The target is a YbjN domain-containing protein from Robiginitomaculum sp.

Target sequence: MTAPRLFFALATNALLCLSAISASAEPGRTSRYTQQLYSSLTMQDAGETLDLLGLPYHAEAVNSGGVVANTRLVVADGLVWFMYGYNCQGRIESCPELQLRAVITPEQTTQEPSWDLDYWNRQNRFVRAYQSGSGKAVILEMDIYLAGGVALTNITDQILLWRQSLREFALYLKIP

Starting antibody Fv, each chain numbered sequentially: VH: DVQLQESGPGLVKPSQSLSLTCTVTGYSITRGALYNWIRQFPGNKLEWMGYIFSAGMTSYNPSLKSRISITRDTSKNQFFLQLNSVTTEDTATYYCAILDSTPYYWGQGTLVTVSA VL: DIVLTQSPTIMSVSPGEKVTLTCSASSSVNSLIMYWYQQKPGSSPKVWIYSASKLESGVPARFSGSGSGTSYSLTISSMEAEDAASYFCLQASDSPQTFGGGTKLELK

A model of the two together, with the target as the first chain:
């Protein structure tokens, strides 16, 4: 806010004289920040973040390691991935942690996939890649931590980051 | 062009198993999509039965419970329906269908009659 | 399970008339995964409208779709003979996927 610094206003009163105001906030470019912060989401509410991005999804109950997880499953860009919650409170399904996951098998590539997942992980941020316990699949995952409060725009931006990372990973594995 | 063709016996006896094959051409079933079975009863009611997807995972309509099994053979570009312990109420036209990020591709349908 | 109710079950319409078909859901569904199918006798269902309002390739511009939440509609601005068919809505928002009971659209 301060105008250009004035020599005599360098004391506390310099605030009156000094700031060059940067007009970085244009009407059409300034977001009116009205976003509520969310420290957890139900899976229904998490699905609504996909709605904001225009991503069709299916509600799906998936058994993973003997635990049934309520997911939102997305079919996009020739890939299937899903979102689910961790540490959901009181079985009311409000979850402070979300995870995005894709499972890729060798049959999805035109040749044997490059398994140099260490190299890929060293070159890429935000997501992690690893081989399934059976060794027959490669898993890409991203976590979204909500505790402490997160705006919806941050959540949707992280989902977009996930989608880009997944596309790049699919290219790395040579999925057609 | 994407084409799906259902095949299998048109007549099945009660208490036996119904087995159908979906043969896919012009589309690889290794692609990330949902590979569905849907049936249409006499009187035109449609019922989603289930699908198979990535890494062979499946999702089934609870109304079919443990009677249904959907599997695939990616080397033949085929996926399969098995419905156990059929009754005359399972008489329907059975369709296979693929949902990717675009709208469904449907097969032509095959009538299966369950009759003594 | 989400129940989709379509009414009327049968509709007879003169050529050139405006047609509106409705699909009501027992609970809110995601309009992005609401579909309309057209089915002619002896043929499989064909996707006609996806994401509640987007026309499938090759669908005449006289068709439109709208709706959100629990209420969806398919509209034909001017009925033509080739539009006589059964129309089904489908939701894939909540498992299991469910279809409406259909509306048979007939030409008077």
């Amino acid at each position: 806010m301060t105008a250009p610094r004035l020599f005599f206003a360098l004391a506390t009163n310099a605030l009156l004289c000094l700031s060059a105001i940067s007009a970085s906030a244009e009407p059409g470019r300034t977001s009116r920040y009205t976003q509520q912060l969310y420290s957890s989401l139900t899976m229904q509410d998490a699905g609504e973040t996909l709605d904001l991005l225009g991503l069709p999804y299916h509600a799906e109950a998936v058994n993973s390691g003997g635990v049934v997880a309520n997911t939102r499953l997305v079919v996009a860009d020739g890939l299937v991935w899903f979102m689910y919650g961790y540490n959901c409170q009181g079985r009311i399904e409000s979850c402070p942690e979300l995870q995005l996951r894709a499972v890729i098998t060798p049959e999805q590539t035109t040749q044997e996939p490059s398994w140099d997942l260490d190299y890929w992980n060293r070159q890429n941020r935000f997501v992690r890649a690893y081989q399934s316990g059976s060794g027959k699949a490669v898993i890409l995952e991203m976590d979204i931590y909500l505790a402490g409060g997160v705006a919806l725009t941050n959540i949707t931006d992280q989902i977009l980051l996930w989608r880009q990372s997944l596309r790049e990973f699919a290219l790395y594995l040579k999925i057609p | 062009d994407v084409q799906l063709q259902e095949s299998g016996p048109g007549l099945v006896k009660p208490s036996q198993s119904l087995s159908l094959t979906c043969t896919v051409t012009g589309y690889s079933i290794t692609r990330g999509a949902l590979y569905n079975w849907i049936r249409q009863f006499p009187g035109n009611k449609l019922e989603w039965m289930g699908y198979i997807f990535s890494a062979g995972m499946t999702s089934y309509n609870p109304s079919l419970k443990s009677r249904i099994s959907i599997t695939r053979d990616t080397s033949k570009n085929q996926f399969f329906l098995q419905l156990n312990s059929v009754t005359t109420e399972d008489t329907a036209t059975y369709y296979c269908a693929i949902l990717d990020s675009t709208p469904y591709y449907w097969g032509q349908g095959t009538l299966v009659t369950v009759s003594a | 399970d989400i129940v989709l109710t379509q009414s009327p079950t049968i509709m007879s319409v003169s050529p050139g008339e405006k047609v509106t078909l409705t699909c009501s859901a027992s609970s809110s569904v995601n309009s992005l995964i609401m579909y309309w199918y057209q089915q002619k006798p002896g043929s499989s269902p064909k996707v006609w409208i996806y994401s509640a309002s987007k026309l499938e390739s090759g669908v005449p511009a006289r068709f439109s779709g709208s709706g959100s939440g629990t209420s969806y509609s398919l509209t034909i601005s001017s009925m033509e003979a080739e539009d006589a068919a059964s129309y089904f809505c489908l939701q894939a928002s909540d498992s299991p996927q469910t279809f409406g009971g259909g509306t048979k659209l007939e030409l008077k």

All structures and outcomes here are computed predictions, not measurements.

## Heavy 55

Suppose heavy A55F were present. Would predicted binding be poorer?

Result: No, far better. In CDR-H2, A55 only grazes target V103 and T105, whereas F55 packs against target F82 and V103. Heavy F53 and M57 also gain contact with F82. The ring probably fills a hydrophobic patch that alanine leaves open. This variant becomes the running best.

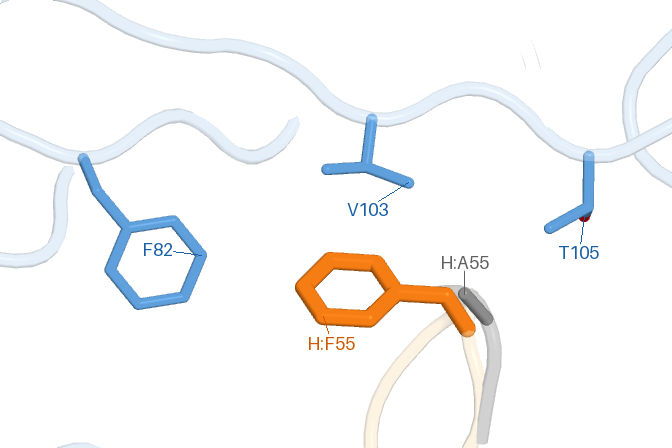
Heavy A55F with target F82, V103 and T105; close-ups show old side chains gray, new ones orange and target residues blue. These views use one predicted model apiece and draw its polar contacts as dashes; the text follows the consensus of the predictions, so the two can differ.

## Heavy 54

What does heavy S54N do to predicted binding?

Result: Nothing notable. In CDR-H2, S54 brushes target T105 and Q108, and the longer N54 hydrogen-bonds to Q108. Other changes may offset this, including the loss of heavy S101's bond to the target V75 backbone. The running best stays.

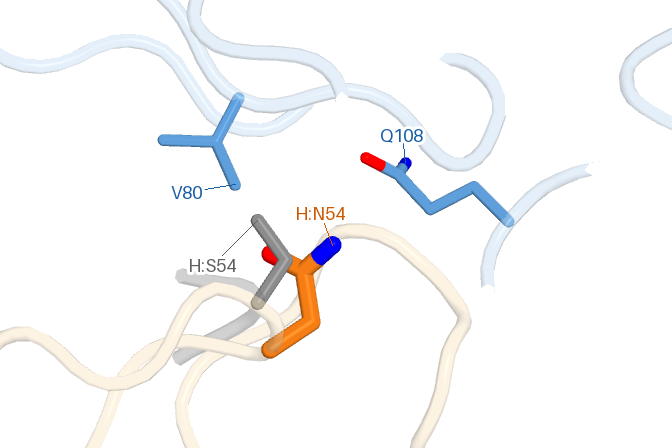
Heavy S54N with target V80 and Q108.

## Light 94

Where does light D94S stand relative to the running best in predicted binding?

Result: Far behind, so it is set aside. Both residues at this CDR-L3 position only skim target A59. Heavy T102 leaves target P56 while CDR-L1 gains contacts, which does not explain so large a drop.

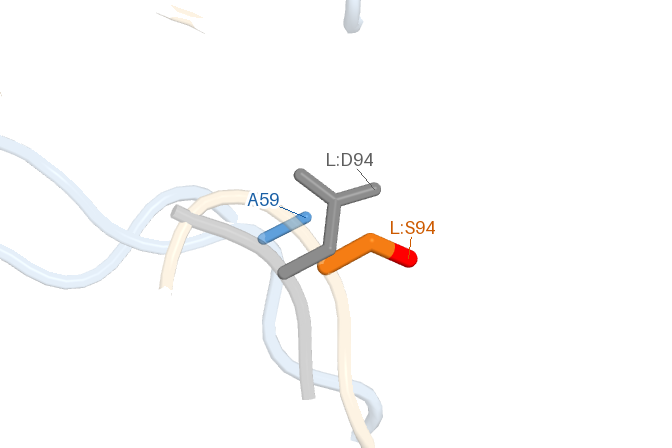
Light D94S with target A59.

## Heavy 56

Is predicted binding stronger or weaker with heavy G56D?

Result: Much weaker, and it is dropped. Neither residue keeps a steady target contact, but neighboring heavy F55 loses target F82, and heavy L34 loses target L73. Glycine may permit a CDR-H2 turn that aspartate strains.

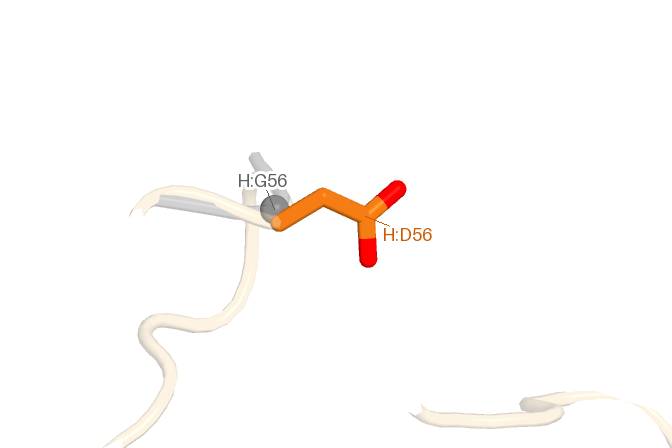
Heavy G56D, with no target residue close enough to draw.

## Heavy 53, 54 and 103, light 94

Does heavy F53N + heavy S54N + heavy P103K + light D94S reduce predicted affinity?

Result: No, it raises it. In CDR-H2, N53 gives up phenylalanine's packing on target L73, V80 and F82, only grazing V80, while N54 bonds to target Q108. Position 103 in CDR-H3 has no steady contact before or after, and light 94 still skims target A59. Elsewhere, heavy Y51 gains packing on target E60, and heavy L99 on target H58.

No single substitution can take the credit: alone, S54N was neutral and D94S strongly unfavorable, so context seems to matter. All four enter the running best.

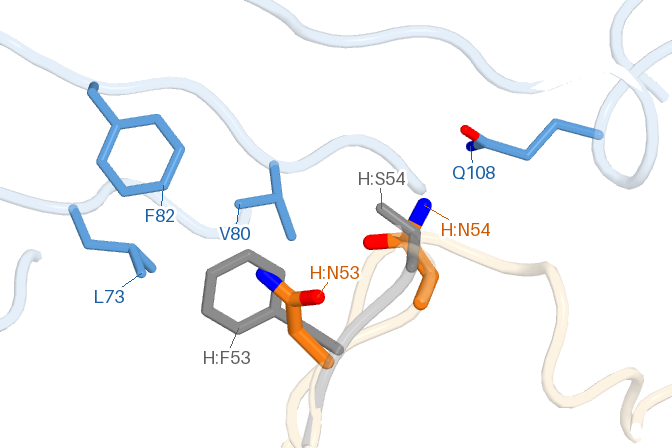
Heavy F53N and S54N with target L73, V80, F82 and Q108.

## Heavy 34, 51 and 59, light 95

Does heavy L34Q + heavy Y51R + heavy S59V + light S95H bring stronger predicted binding than the running best?

Result: No, it weakens greatly, with no reliable pose. Heavy L34 in CDR-H1 had packed against target H58 and V75, and the other three, in CDR-H2 and CDR-L3, had hydrogen-bonded to target E60. Removing three hydroxyls around one carboxylate may be costly, though no substitution is isolated. None is kept.

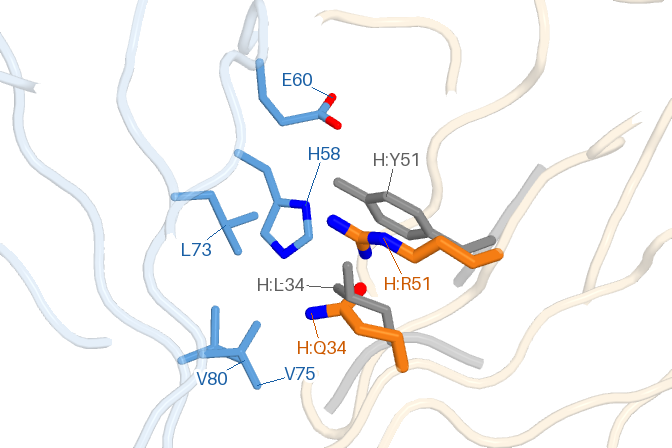
Heavy L34Q and Y51R, laid onto the earlier pose, with target H58, E60, L73, V75 and V80.

## Heavy 57, arginine

Suppose heavy M57R were present. Would the binder be predicted to bind more poorly?

Result: Yes, far more poorly. In CDR-H2, M57 packs against target F82, but R57 finds no steady partner. The pose shifts, and heavy S59 loses its bond to target E60. A charge probably suits this hydrophobic spot badly, and methionine stays.

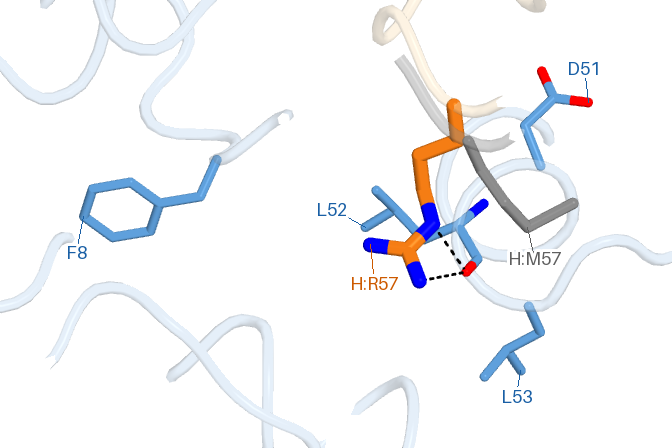
Heavy M57R, with the old binder laid onto the new pose, near target F8, D51, L52 and L53.

## Heavy 101

What does heavy S101N do to predicted binding?

Result: It holds steady. Both small polar residues in CDR-H3 lie at the fringe of target P56 and V75, so little seems at stake. The running best is unchanged.

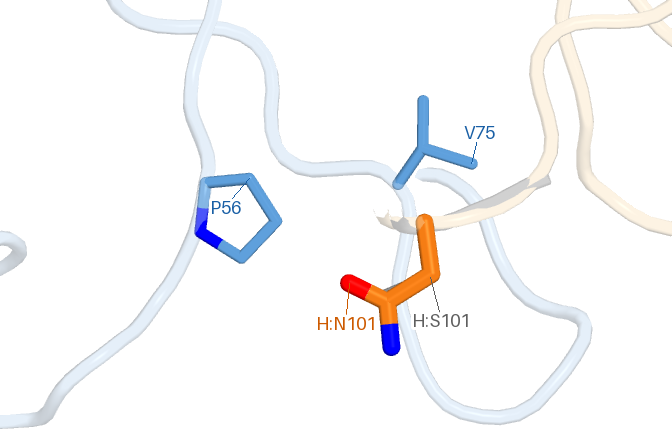
Heavy S101N with target P56 and V75.

## Heavy 32

Where does heavy G32L stand against the running best in predicted binding?

Result: Far behind, without a dependable pose. G32 in CDR-H1 makes a backbone-to-backbone hydrogen bond with target G78. So close an approach probably leaves no room for leucine, and glycine is retained.

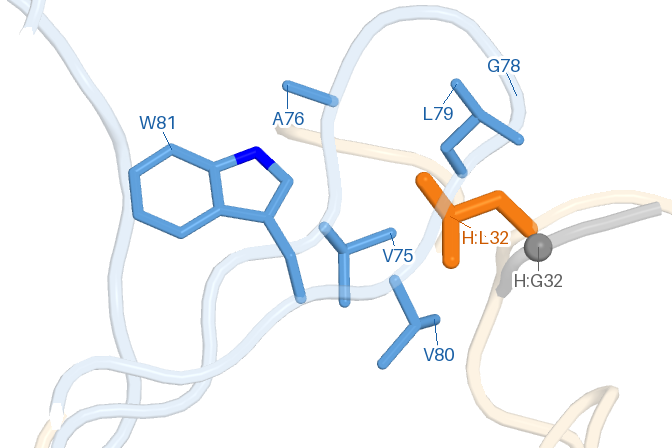
Heavy G32L, laid onto the earlier pose, with target V75, A76, G78, L79, V80 and W81.

## Heavy 34, 51 and 59, light 92

Stronger or weaker: which describes predicted binding with heavy L34G + heavy Y51D + heavy S59K + light A92V?

Result: Much weaker, and no pose can be trusted. Glycine removes the side chain that packed on target H58 and V75. Both heavy-chain hydroxyls bonding to target E60 go, one for a potentially repelling carboxylate. Valine adds bulk where light A92's backbone bonded to H58. Any of these could contribute, and none is kept.

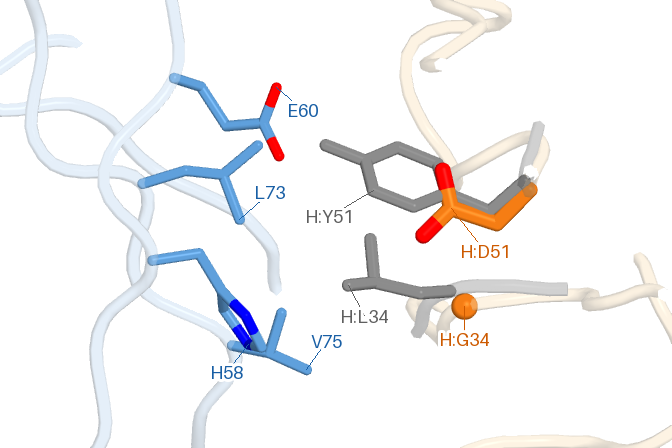
Heavy L34G and Y51D, laid onto the earlier pose, with target H58, E60, L73 and V75.

## Light 92

Does light A92K reduce predicted affinity?

Result: Yes, sharply, and the pose becomes uncertain. A92 in CDR-L3 bonds to target H58 through its backbone. Lysine has the same backbone, so its length or charge is the likely problem. Alanine stays.

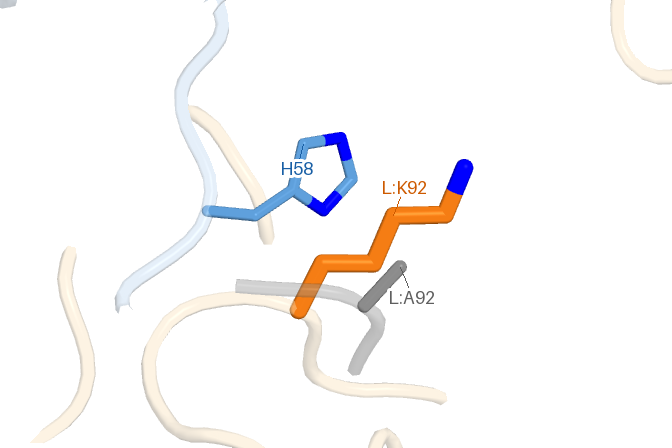
Light A92K, laid onto the earlier pose, with target H58.

## Heavy 57, tyrosine

Does heavy M57Y bring stronger predicted binding than the running best?

Result: No, it weakens, though less than with arginine. Tyrosine keeps methionine's packing on target F82 and adds target V62, so its contacts do not explain the decline. Flexible, nonpolar methionine may simply fit better than a rigid ring, and it remains.

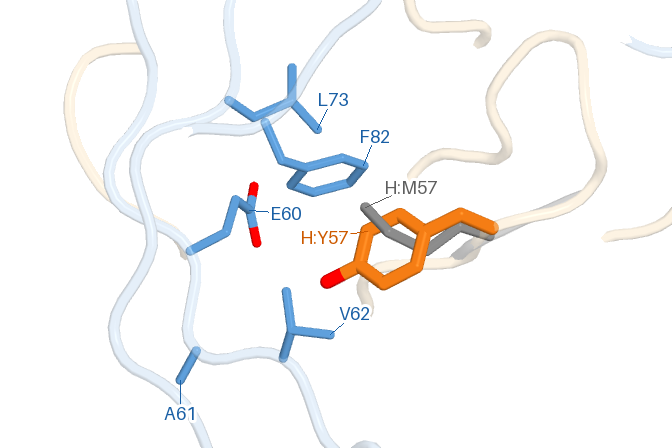
Heavy M57Y with target E60, A61, V62, L73 and F82.

## Light 30

Suppose light N30Y were present. Would predicted binding be poorer?

Result: No, about the same. In CDR-L1, N30 bonds to target D51 and packs on target Y57. Tyrosine trades that bond for one to the target L55 backbone and lies against target D51, L55, P56 and Y57. The exchange appears even, and the running best stands.

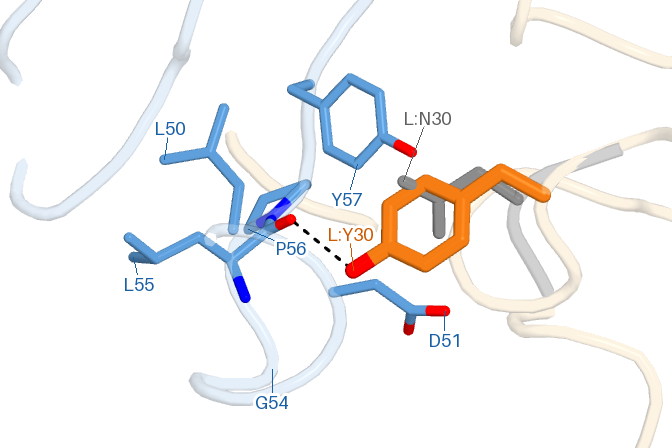
Light N30Y with target L50, D51, G54, L55, P56 and Y57.

## Heavy 33

What does heavy A33N do to predicted binding?

Result: It weakens it greatly. In CDR-H1, A33 brushes target V75 and V80, while N33 packs against V75. Pressing an amide onto a nonpolar surface without a hydrogen bond to the target probably costs more than the contact gains. Alanine is kept.

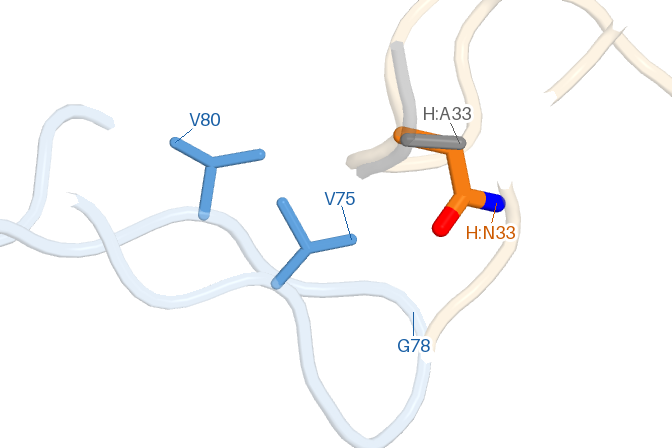
Heavy A33N with target V75, G78 and V80.

## Heavy 100, light 28, 30 and 95

Where does heavy D100E + light S28N + light N30M + light S95D stand against the running best in predicted binding?

Result: Far behind, with no credible pose. Heavy D100 in CDR-H3 had only grazed target V75, and light S28 in CDR-L1 had no steady contact. Methionine cannot reproduce light N30's bond to target D51, and aspartate puts a negative charge where light S95 bonded to target E60. Repulsion is plausible but not isolated, and all four are dropped.

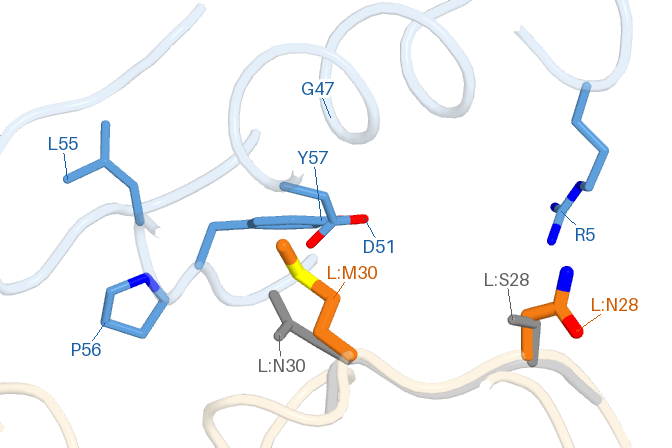
Light N30M and S28N, laid onto the earlier pose, with target R5, G47, D51, L55, P56 and Y57.

## What the target wants

The best design overall carries heavy F53N + S54N + A55F + P103K and light D94S. It is predicted to bind far better than the start, with a confidently modelled interface.

Final sequence: VH: DVQLQESGPGLVKPSQSLSLTCTVTGYSITRGALYNWIRQFPGNKLEWMGYINNFGMTSYNPSLKSRISITRDTSKNQFFLQLNSVTTEDTATYYCAILDSTKYYWGQGTLVTVSA VL: DIVLTQSPTIMSVSPGEKVTLTCSASSSVNSLIMYWYQQKPGSSPKVWIYSASKLESGVPARFSGSGSGTSYSLTISSMEAEDAASYFCLQASSSPQTFGGGTKLELK

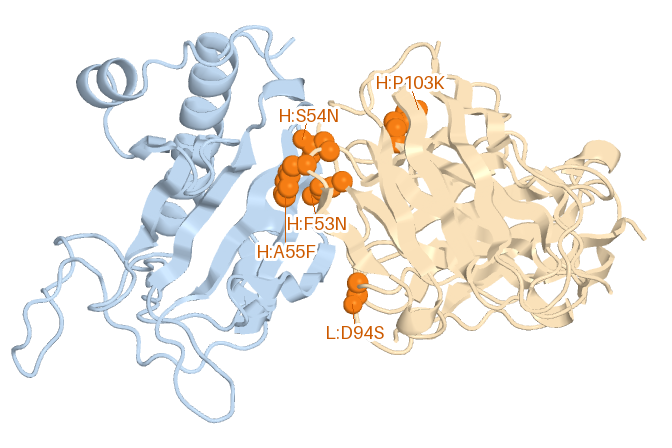
The final complex, target pale blue and binder pale orange, with side chains that differ from the start as orange spheres.

The predictions favor hydrophobic cover for the target's strands: phenylalanine at heavy 55 on target V80, F82 and V103, with methionine at heavy 57 beside it. They also favor keeping heavy L34 against target H58 and V75, and the hydroxyls of heavy Y51, heavy S59 and light S95 around target E60, although these four were changed only in groups.

Small residues are preferred where the chains approach closely or turn: glycine at heavy 32 and 56, and alanine at heavy 33 and light 92. At the edges, heavy R72 and T74 meet target E107, heavy N54 meets target Q108, and light L32 lies on target G54, L55 and P56. Light 30 accepts asparagine or tyrosine, and heavy 101 serine or asparagine.

The predictions argue against enlarging the small positions, putting charged or polar groups against the hydrophobic patches, and probably placing acids beside target E60. Extra contacts alone do not ensure better predicted binding.